Researcher: The target is flagellar assembly factor FliW from Nitrosomonadales: MKFTLTRFGSEVVDIDPQTVVSFPRGIAPFDKCTQYKLFHEEGKPSVFWLQSLDEADILFSVTDPSLLNLNYDVTLSEEEQALLEAEPGEELLLAVILYKNEMGVQANSRAPIILNINKRLGLQKTLQEIELQVSIKGS

The starting nanobody, numbered sequentially along its chain, is: QVQLVESGGGLVQAGGSLRLSCAASGFKVSEHIMAWYRQAPGKEREWVAAIMGGSNRTKYADSVKGRFTISRDNAKNTVYLQMNSLKPEDTAVYYCYVMYDGHYWGQGTQVTVSA

The predicted pose of the binder on its target:
């Protein structure tokens, strides 16, 4: 599948459909953009983009929250587990969206992205309270 | 504390116009993705329009493209939704939204479009 990236001067890339991650509920505020691809940002090994394949102008910069000393103790609901097709013992990955303000680069730390890489499924989970602490369970 | 307060809703005849306002506090509207959602009776809340942080780039749902315009006034820390050529199917509660360090929503303002 050919896709035009708008962030870097309209570069055309070939997307393997088998590498696309589906977000059944989208990534807010774009709830109808459900198909994404992770792209590596050259020169910044810890930063990736989640590029929408539904709307070329929509992308999110993301990073591994552990690199920001963000550790989550989050329990998925039955519905969230079903949306991710999560199985017992399956390792799920986390990402956080980056944004910039006057104090520099910040993270969307209360709405992490949860990825089941083996199933190519993703979910943005809203945290009702800050659950940011060092995880004793293996982070 | 992040707060969003919507205003400007009301009753309008089809073909008419309304301008919604969202007064924000606790963050700068210029630095974050701001959006409007709406929820009609018996339907799920849906995204309508967004304006990007750091720029004035805007995006619209297909159902409102060409009729609605999102904008912001950084000095007043306020986001607007100009709604033109209103149709009865635009009847909904309209919610202001920000992606700050999480998701934040206003209380909503009712828009009713009569035939």
């Amino acid at each position: 599948m050919k896709f035009t990236l708008t962030r870097f001067g309209s570069e055309v890339v070939d997307i393997d459909p088998q590498t696309v991650v589906s977000f059944p509920r989208g990534i807010a505020p774009f709830d109808k953009c459900t198909q994404y691809k992770l792209f590596h940002e050259e020169g910044k090994p810890s930063v990736f983009w989640l590029q929408s394949l539904d709307e070329a102008d929509i992308l999110f910069s993301v990073t591994d929250p552990s690199l920001l000393n963000l550790n989550y103790d989050v329990t998925l609901s039955e519905e969230e587990q079903a949306l991710l097709e999560a199985e017992p013992g399956e390792e799920l990955l986390l990402a956080v969206i980056l944004y910039k303000n006057e104090m520099g680069v910040q993270a969307n730390s209360r709405a992490p992205i949860i990825l089941n890489i083996n199933k190519r499924l993703g979910l943005q989970k809203t945290l009702q309270e800050i659950e940011l602490q060092v995880s004793i369970k293996g982070s | 504390q992040v707060q969003l307060v919507e205003s400007g809703g009301g009753l309008v005849q089809a073909g008419g116009s309304l301008r919604l306002s969202c007064a924000a506090s606790g963050f700068k509207v210029s630095e974050h993705i701001m959006a409007w959602y709406r929820q009609a009776p018996g339907k799920e809340r849906e995204w309508v329009a967004a304006i990007m942080g750091g720029s004035n780039r805007t995006k619209y749902a297909d159902s409102v493209k060409g009729r609605f315009t999102i904008s912001r006034d950084n000095a007043k820390n306020t986001v607007y939704l100009q709604m033109n050529s209103l149709k009865p199917e635009d009847t909904a509660v309209y919610y202001c939204y920000v992606m700050y360090d999480g998701h934040y929503w206003g209380q909503g303002t009712q828009v009713t479009v009569s035939a």

Modeller: All structures and outcomes here are predictions, with no measurements behind them.

Researcher: The first trial makes I33L in CDR1 and Y100F in CDR3. Does this variant hold on to the target more tightly?

Modeller: Seemingly not; its predicted grip loosens. Binder Ile33 rests against target Pro29 and Phe60, while binder Tyr100 only grazes the target. The variant has no reliable placement, so neither mutation can be singled out. The starting design remains the parent sequence.

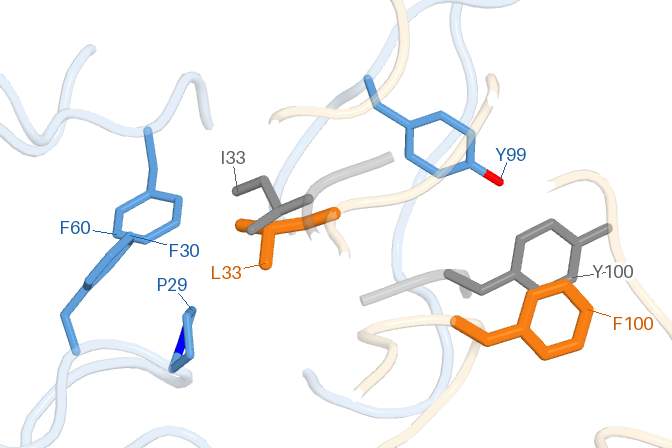
I33L and Y100F near target Pro29, Phe30, Phe60 and Tyr99, with old side chains gray, new ones orange and target residues blue. In every panel, a dashed line is a polar contact in that particular model; a bond that most other predictions lack is treated as absent in the text.

Researcher: In which direction do A35V in CDR1, and D101E and Y104F in CDR3, push binding?

Modeller: Sharply downward, as modelled. Binder Ala35 touches target Pro29, and binder Tyr104 skims target Arg110. Binder Asp101 forms backbone hydrogen bonds with target Ser109 and Arg110, plus a salt bridge to that arginine. Larger side chains at 35 and 101 may fit poorly, but the new contacts are uncertain.

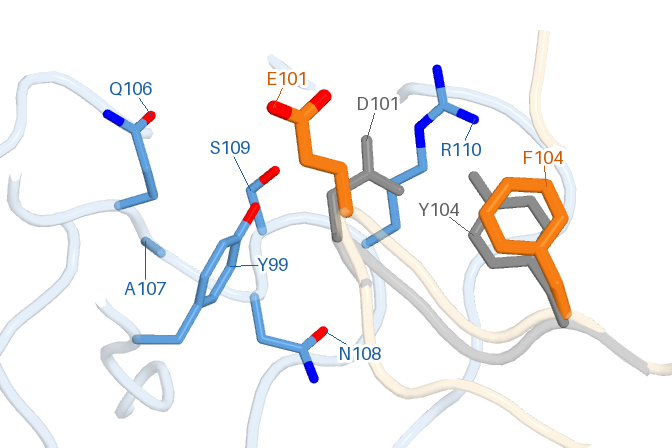
D101E and Y104F, overlaid on the parent's pose, near target Asn108, Ser109 and Arg110.

Researcher: Is binding preserved, improved or reduced following K28I in CDR1, with Y97K and D101E in CDR3?

Modeller: Greatly reduced, in the prediction, with no convincing bound arrangement. Isoleucine cannot reproduce binder Lys28's salt bridge to target Glu102, and Y97K puts a charge where an aromatic ring meets target Pro29. Any of the three mutations could contribute.

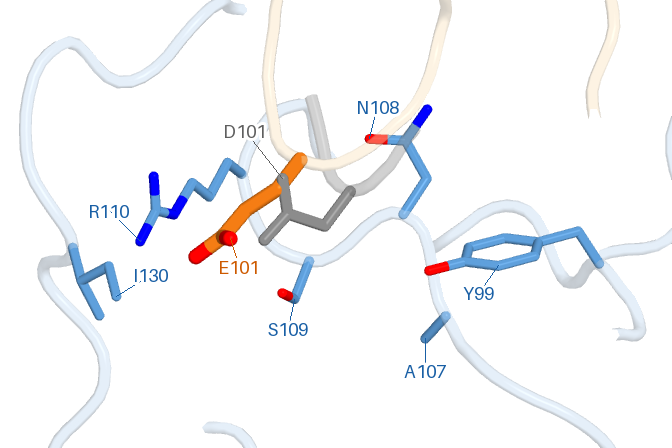
D101E, overlaid on the parent's pose, near target Tyr99, Ser109 and Arg110.

Researcher: True or false: E31Q in CDR1, M52I in CDR2 and D101F together strengthen binding.

Modeller: False; computed binding gets much weaker. Binder Glu31 contacts target Asn101, and binder Met52 lies against target Phe30. D101F removes the charge that pairs with target Arg110, a plausible cost, though the variant's placement is too uncertain to confirm it.

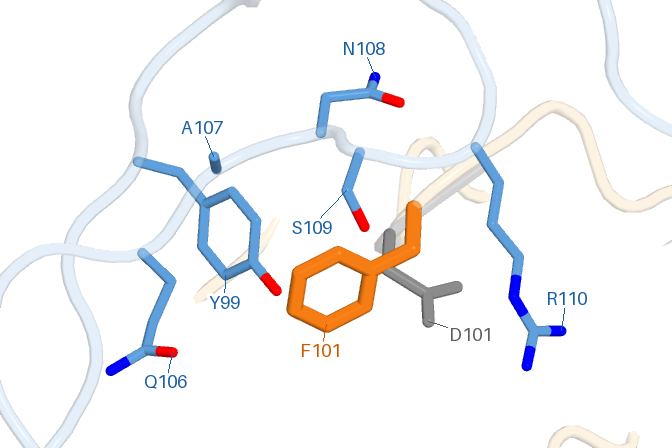
D101F, overlaid on the parent's pose, near target Asn108, Ser109 and Arg110.

Researcher: With R57I in CDR2, does the binder become less sticky toward the target?

Modeller: No, it is predicted to become stickier. Binder Arg57 forms a salt bridge with target Asp57; isoleucine still touches that residue but gives up the charge pairing. The contacts don't explain the gain, though exposed salt bridges often contribute little because water competes for both charges. R57I joins the parent sequence.

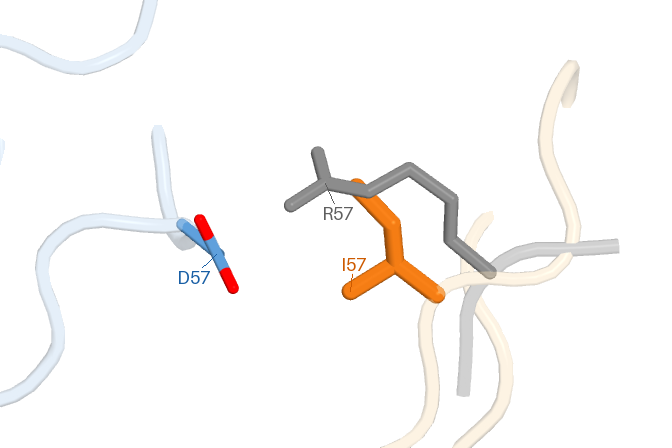
R57I beside target Asp57.

Researcher: Does a variant with A50T in CDR2, plus D101E and G102F in CDR3, hold on more tightly?

Modeller: Seemingly not; its modelled grip loosens greatly, leaving no dependable pose. Binder Ala50 sits against target Phe30, and binder Gly102 brushes target Asn108, Arg110 and Ala111. Every mutation adds bulk, so crowding is a possible cause.

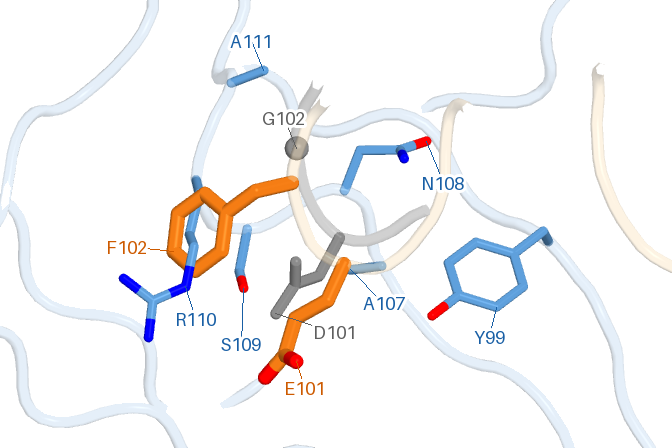
D101E and G102F, overlaid on the parent's pose, near target Asn108, Arg110 and Ala111.

Researcher: Which way do K59R in CDR2, D101E and Y104H push binding?

Modeller: Downward, by prediction. Binder Arg59 keeps lysine's salt bridges to target Glu55 and Asp57 but loses contact with Phe30, while binder His104 makes no lasting contact. Binder Glu101 gains a backbone hydrogen bond to target Asn108 but loses aspartate's backbone pairing and salt bridge. That suggests the right charge is insufficient when the side chain is longer, although D101E is not isolated here.

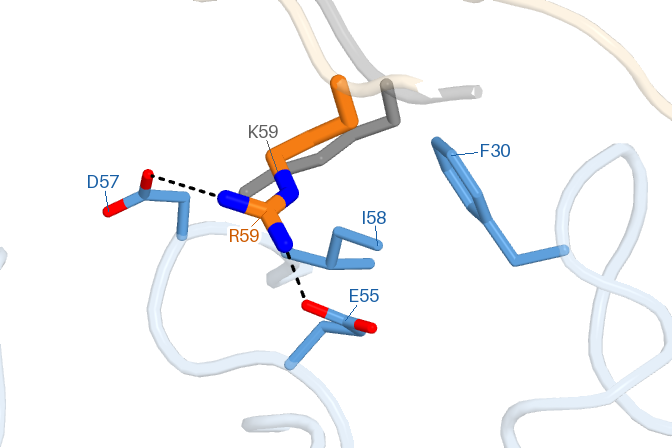
K59R near target Phe30, Glu55, Asp57 and Ile58.

Researcher: Is binding preserved, improved or reduced following H32R in CDR1?

Modeller: Reduced, as computed. Like histidine, the arginine leans on target Tyr99, and it adds a hydrogen bond to target Asn108. The contacts alone don't explain the loss; perhaps confining a long, charged side chain costs more than the bond returns.

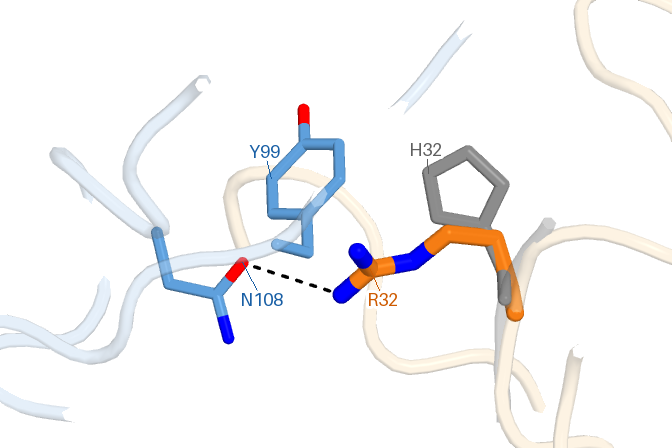
H32R beside target Tyr99 and Asn108.

Researcher: True or false: K28P, I57N and D101V strengthen binding.

Modeller: False; predicted binding is far weaker, and no trustworthy pose emerges. K28P and D101V remove the charges that pair with target Glu102 and Arg110, while I57N replaces the favorable isoleucine beside target Asp57. Their separate costs are unknown.

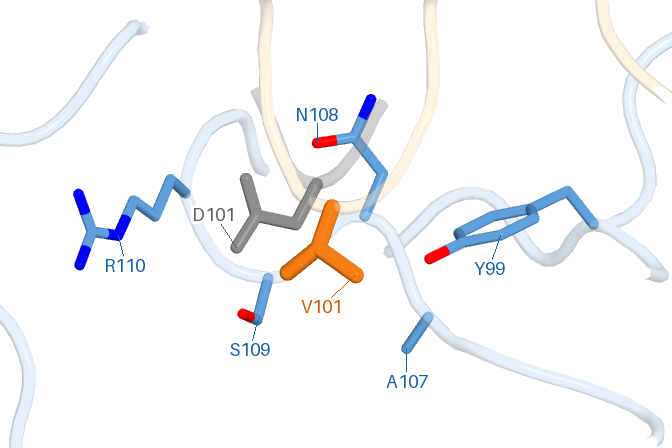
D101V near target Tyr99, Asn108, Ser109 and Arg110.

Researcher: With Y100G and H103N in CDR3, does the binder become less sticky?

Modeller: No, it is expected to become much stickier. Binder Tyr100 only grazes target Tyr99 and Asn108, whereas glycine hydrogen-bonds to Asn108 through its backbone. Binder Asn103 also bonds to target Asn108, giving up histidine's contacts with target Ala111 and Thr126.

Elsewhere, binder Asp101 gains a backbone hydrogen bond to target Tyr99 but packs less against Arg110. Binder Glu31 bonds to target Glu102's backbone, and binder Tyr97 takes over from Met99 against target Ala28. Smaller residues may let the loop settle better, though the credit belongs to the pair. Both enter the parent sequence.

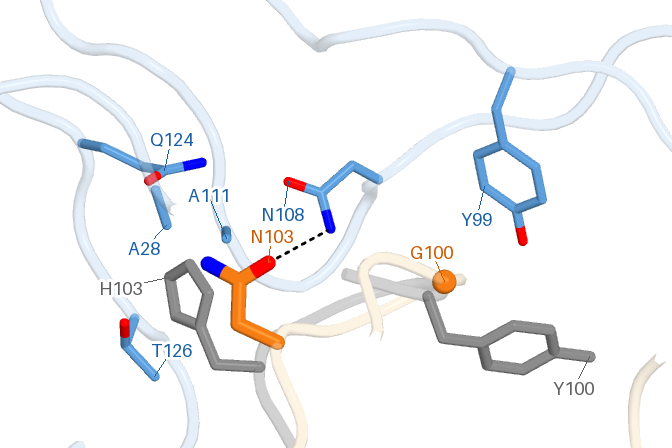
Y100G and H103N near target Tyr99, Asn108, Ala111 and Thr126.

Researcher: Does the Y104R variant hold on more tightly?

Modeller: Seemingly not; its computed grip loosens. Binder Tyr104 lightly touches target Arg110, while arginine finds no stable partner. Binder Gly100 loses its bond to target Asn108, and binder Asp101 trades its backbone-to-backbone bonds with target Ser109 and Arg110 for other hydrogen bonds. A positive charge near that target arginine may unsettle the loop.

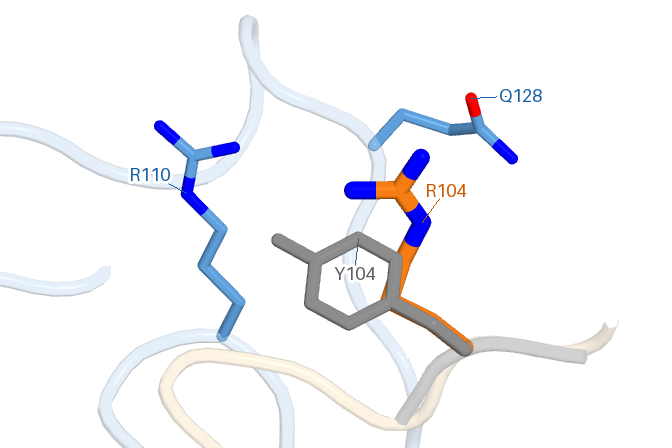
Y104R near target Arg110 and Gln128.

Researcher: In which direction do A35K, Y97T and G102W push binding?

Modeller: Steeply downward, in the prediction. Binder Ala35 and Tyr97 both meet target Pro29, and binder Gly102 now makes a backbone hydrogen bond to target Asn108. A buried charge, a lost ring or an oversized side chain could each hurt, but the variant cannot be placed well enough to tell.

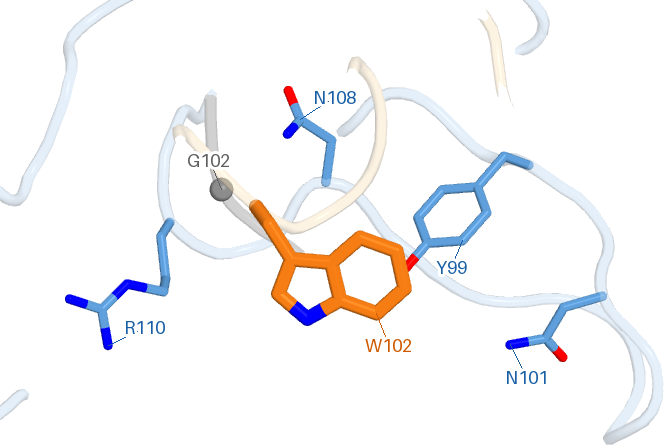
G102W, overlaid on the parent's pose, near target Tyr99, Asn108 and Arg110.

Researcher: Is binding preserved, improved or reduced following G54N in CDR2?

Modeller: Preserved, as modelled. Neither glycine nor asparagine makes a persistent target contact, which fits the neutral result. The parent sequence keeps Gly54.

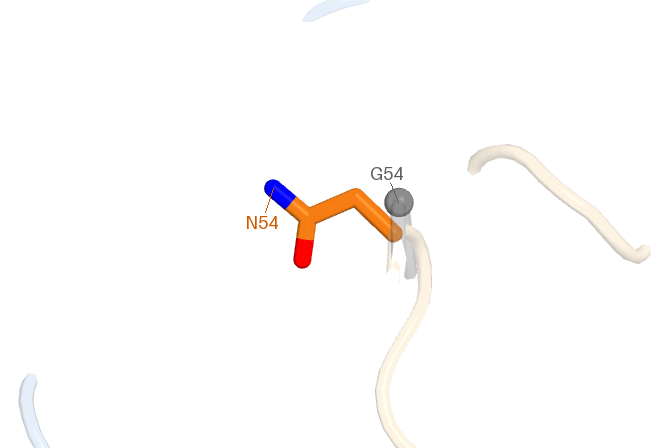
G54N, with no target residue close enough to draw.

Researcher: True or false: E31D in CDR1, with M52L and G53A in CDR2, strengthens binding.

Modeller: True, predicted binding improves. Binder Asp31 still touches target Asn101; it loses glutamate's hydrogen bond to target Glu102 but also avoids that residue's negative charge. Binder Leu52 maintains the contact with target Phe30, and binder position 53 stays off the interface. Reduced repulsion or a better hydrophobic fit may help, but neither is isolated. All three join the parent sequence.

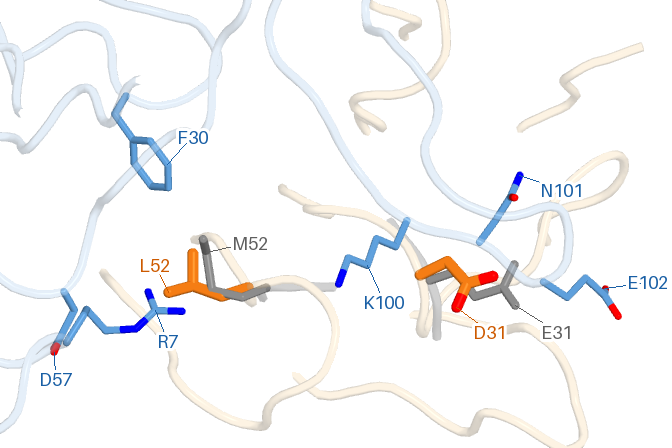
E31D and M52L near target Phe30, Asn101 and Glu102.

Researcher: With K28G and G102R, does the binder become less sticky?

Modeller: Yes, less sticky by prediction. K28G removes a contact with target Glu102. Binder Arg102 presses against the like-charged target Arg110, whose salt bridge with binder Asp101 disappears. New contacts from binder Trp47 and Lys59 to target Asp31 and Ile58, respectively, apparently fail to compensate.

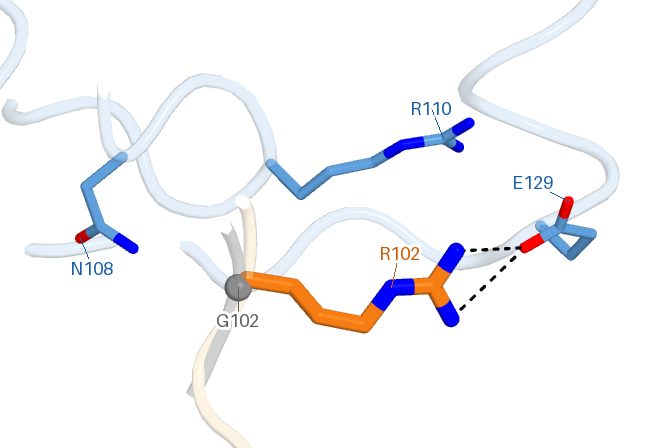
G102R near target Asn108, Arg110 and Glu129.

Researcher: Does the variant with G54N and N56D in CDR2 hold on more tightly?

Modeller: Seemingly not; its modelled grip stays similar. Binder Asn54 just reaches target Lys100, and binder position 56 has no regular partner before or after. Neither mutation is kept.

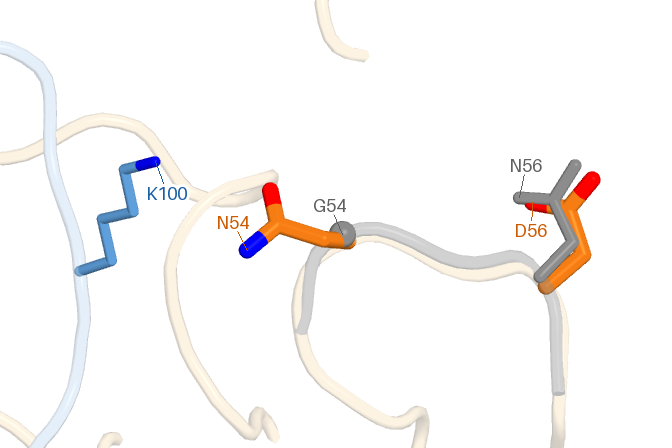
G54N and N56D near target Lys100.

Researcher: Which way do K28T and S30Y in CDR1, together with G54N, push binding?

Modeller: Nowhere; predicted binding stays about level. Binder Thr28 drops lysine's contact with target Glu102, binder position 30 remains unengaged, and binder Asn54 again skims target Lys100. This suggests the binder's Lys28 is dispensable here. The parent sequence is unchanged.

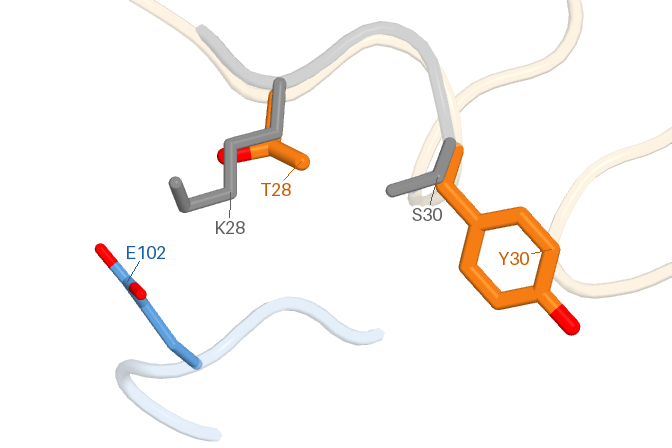
K28T and S30Y near target Glu102.

Researcher: Which design is best overall?

Modeller: The one carrying E31D, M52L, G53A, R57I, Y100G and H103N. It has a confidently modelled interface and is predicted to bind far better than the start.

Its sequence is: QVQLVESGGGLVQAGGSLRLSCAASGFKVSDHIMAWYRQAPGKEREWVAAILAGSNITKYADSVKGRFTISRDNAKNTVYLQMNSLKPEDTAVYYCYVMGDGNYWGQGTQVTVSA

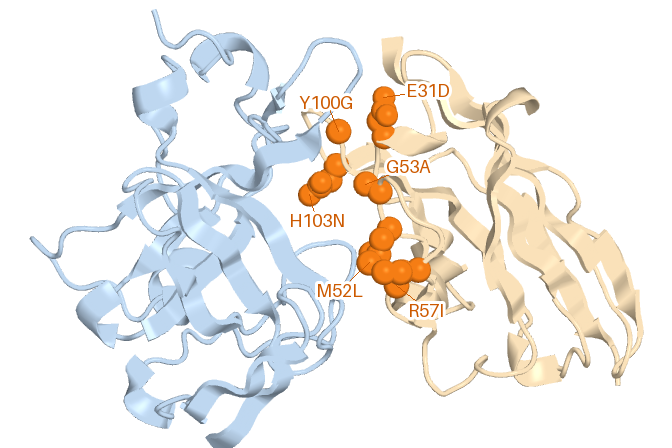
The final complex, with the target pale blue, the binder pale orange and side chains that differ from the start as orange spheres.

Researcher: What does this target want from a binder?

Modeller: The predictions favor a hydrophobic cradle around target Pro29 and Phe30. The binder builds it from small Ala35 and Ala50, aliphatic Ile33 and Leu52, and aromatic Tyr37, Trp47 and Tyr97, with Tyr37 also hydrogen-bonding to the proline's backbone. Nearby, binder Lys59 pairs with target Glu55 and Asp57, while binder position 57 does better with isoleucine than arginine.

They also favor a compact CDR3 that hydrogen-bonds along target Asn108, Ser109 and Arg110. Binder Gly100 and Asn103 engage the asparagine, and binder Asp101 supplies backbone pairing and a salt bridge. Every variant replacing binder Asp101 or Gly102 fares worse, though always alongside other mutations.

On the binder, the predictions argue against arginine at 32 or 104, bulk or positive charge at 102, and lysine in the cradle at 35 or 97, with only the first two isolated by single mutations. The changes tried at peripheral positions 30, 54 and 56 show little effect. The favored design keeps the cradle intact and Asp101 flanked by glycines.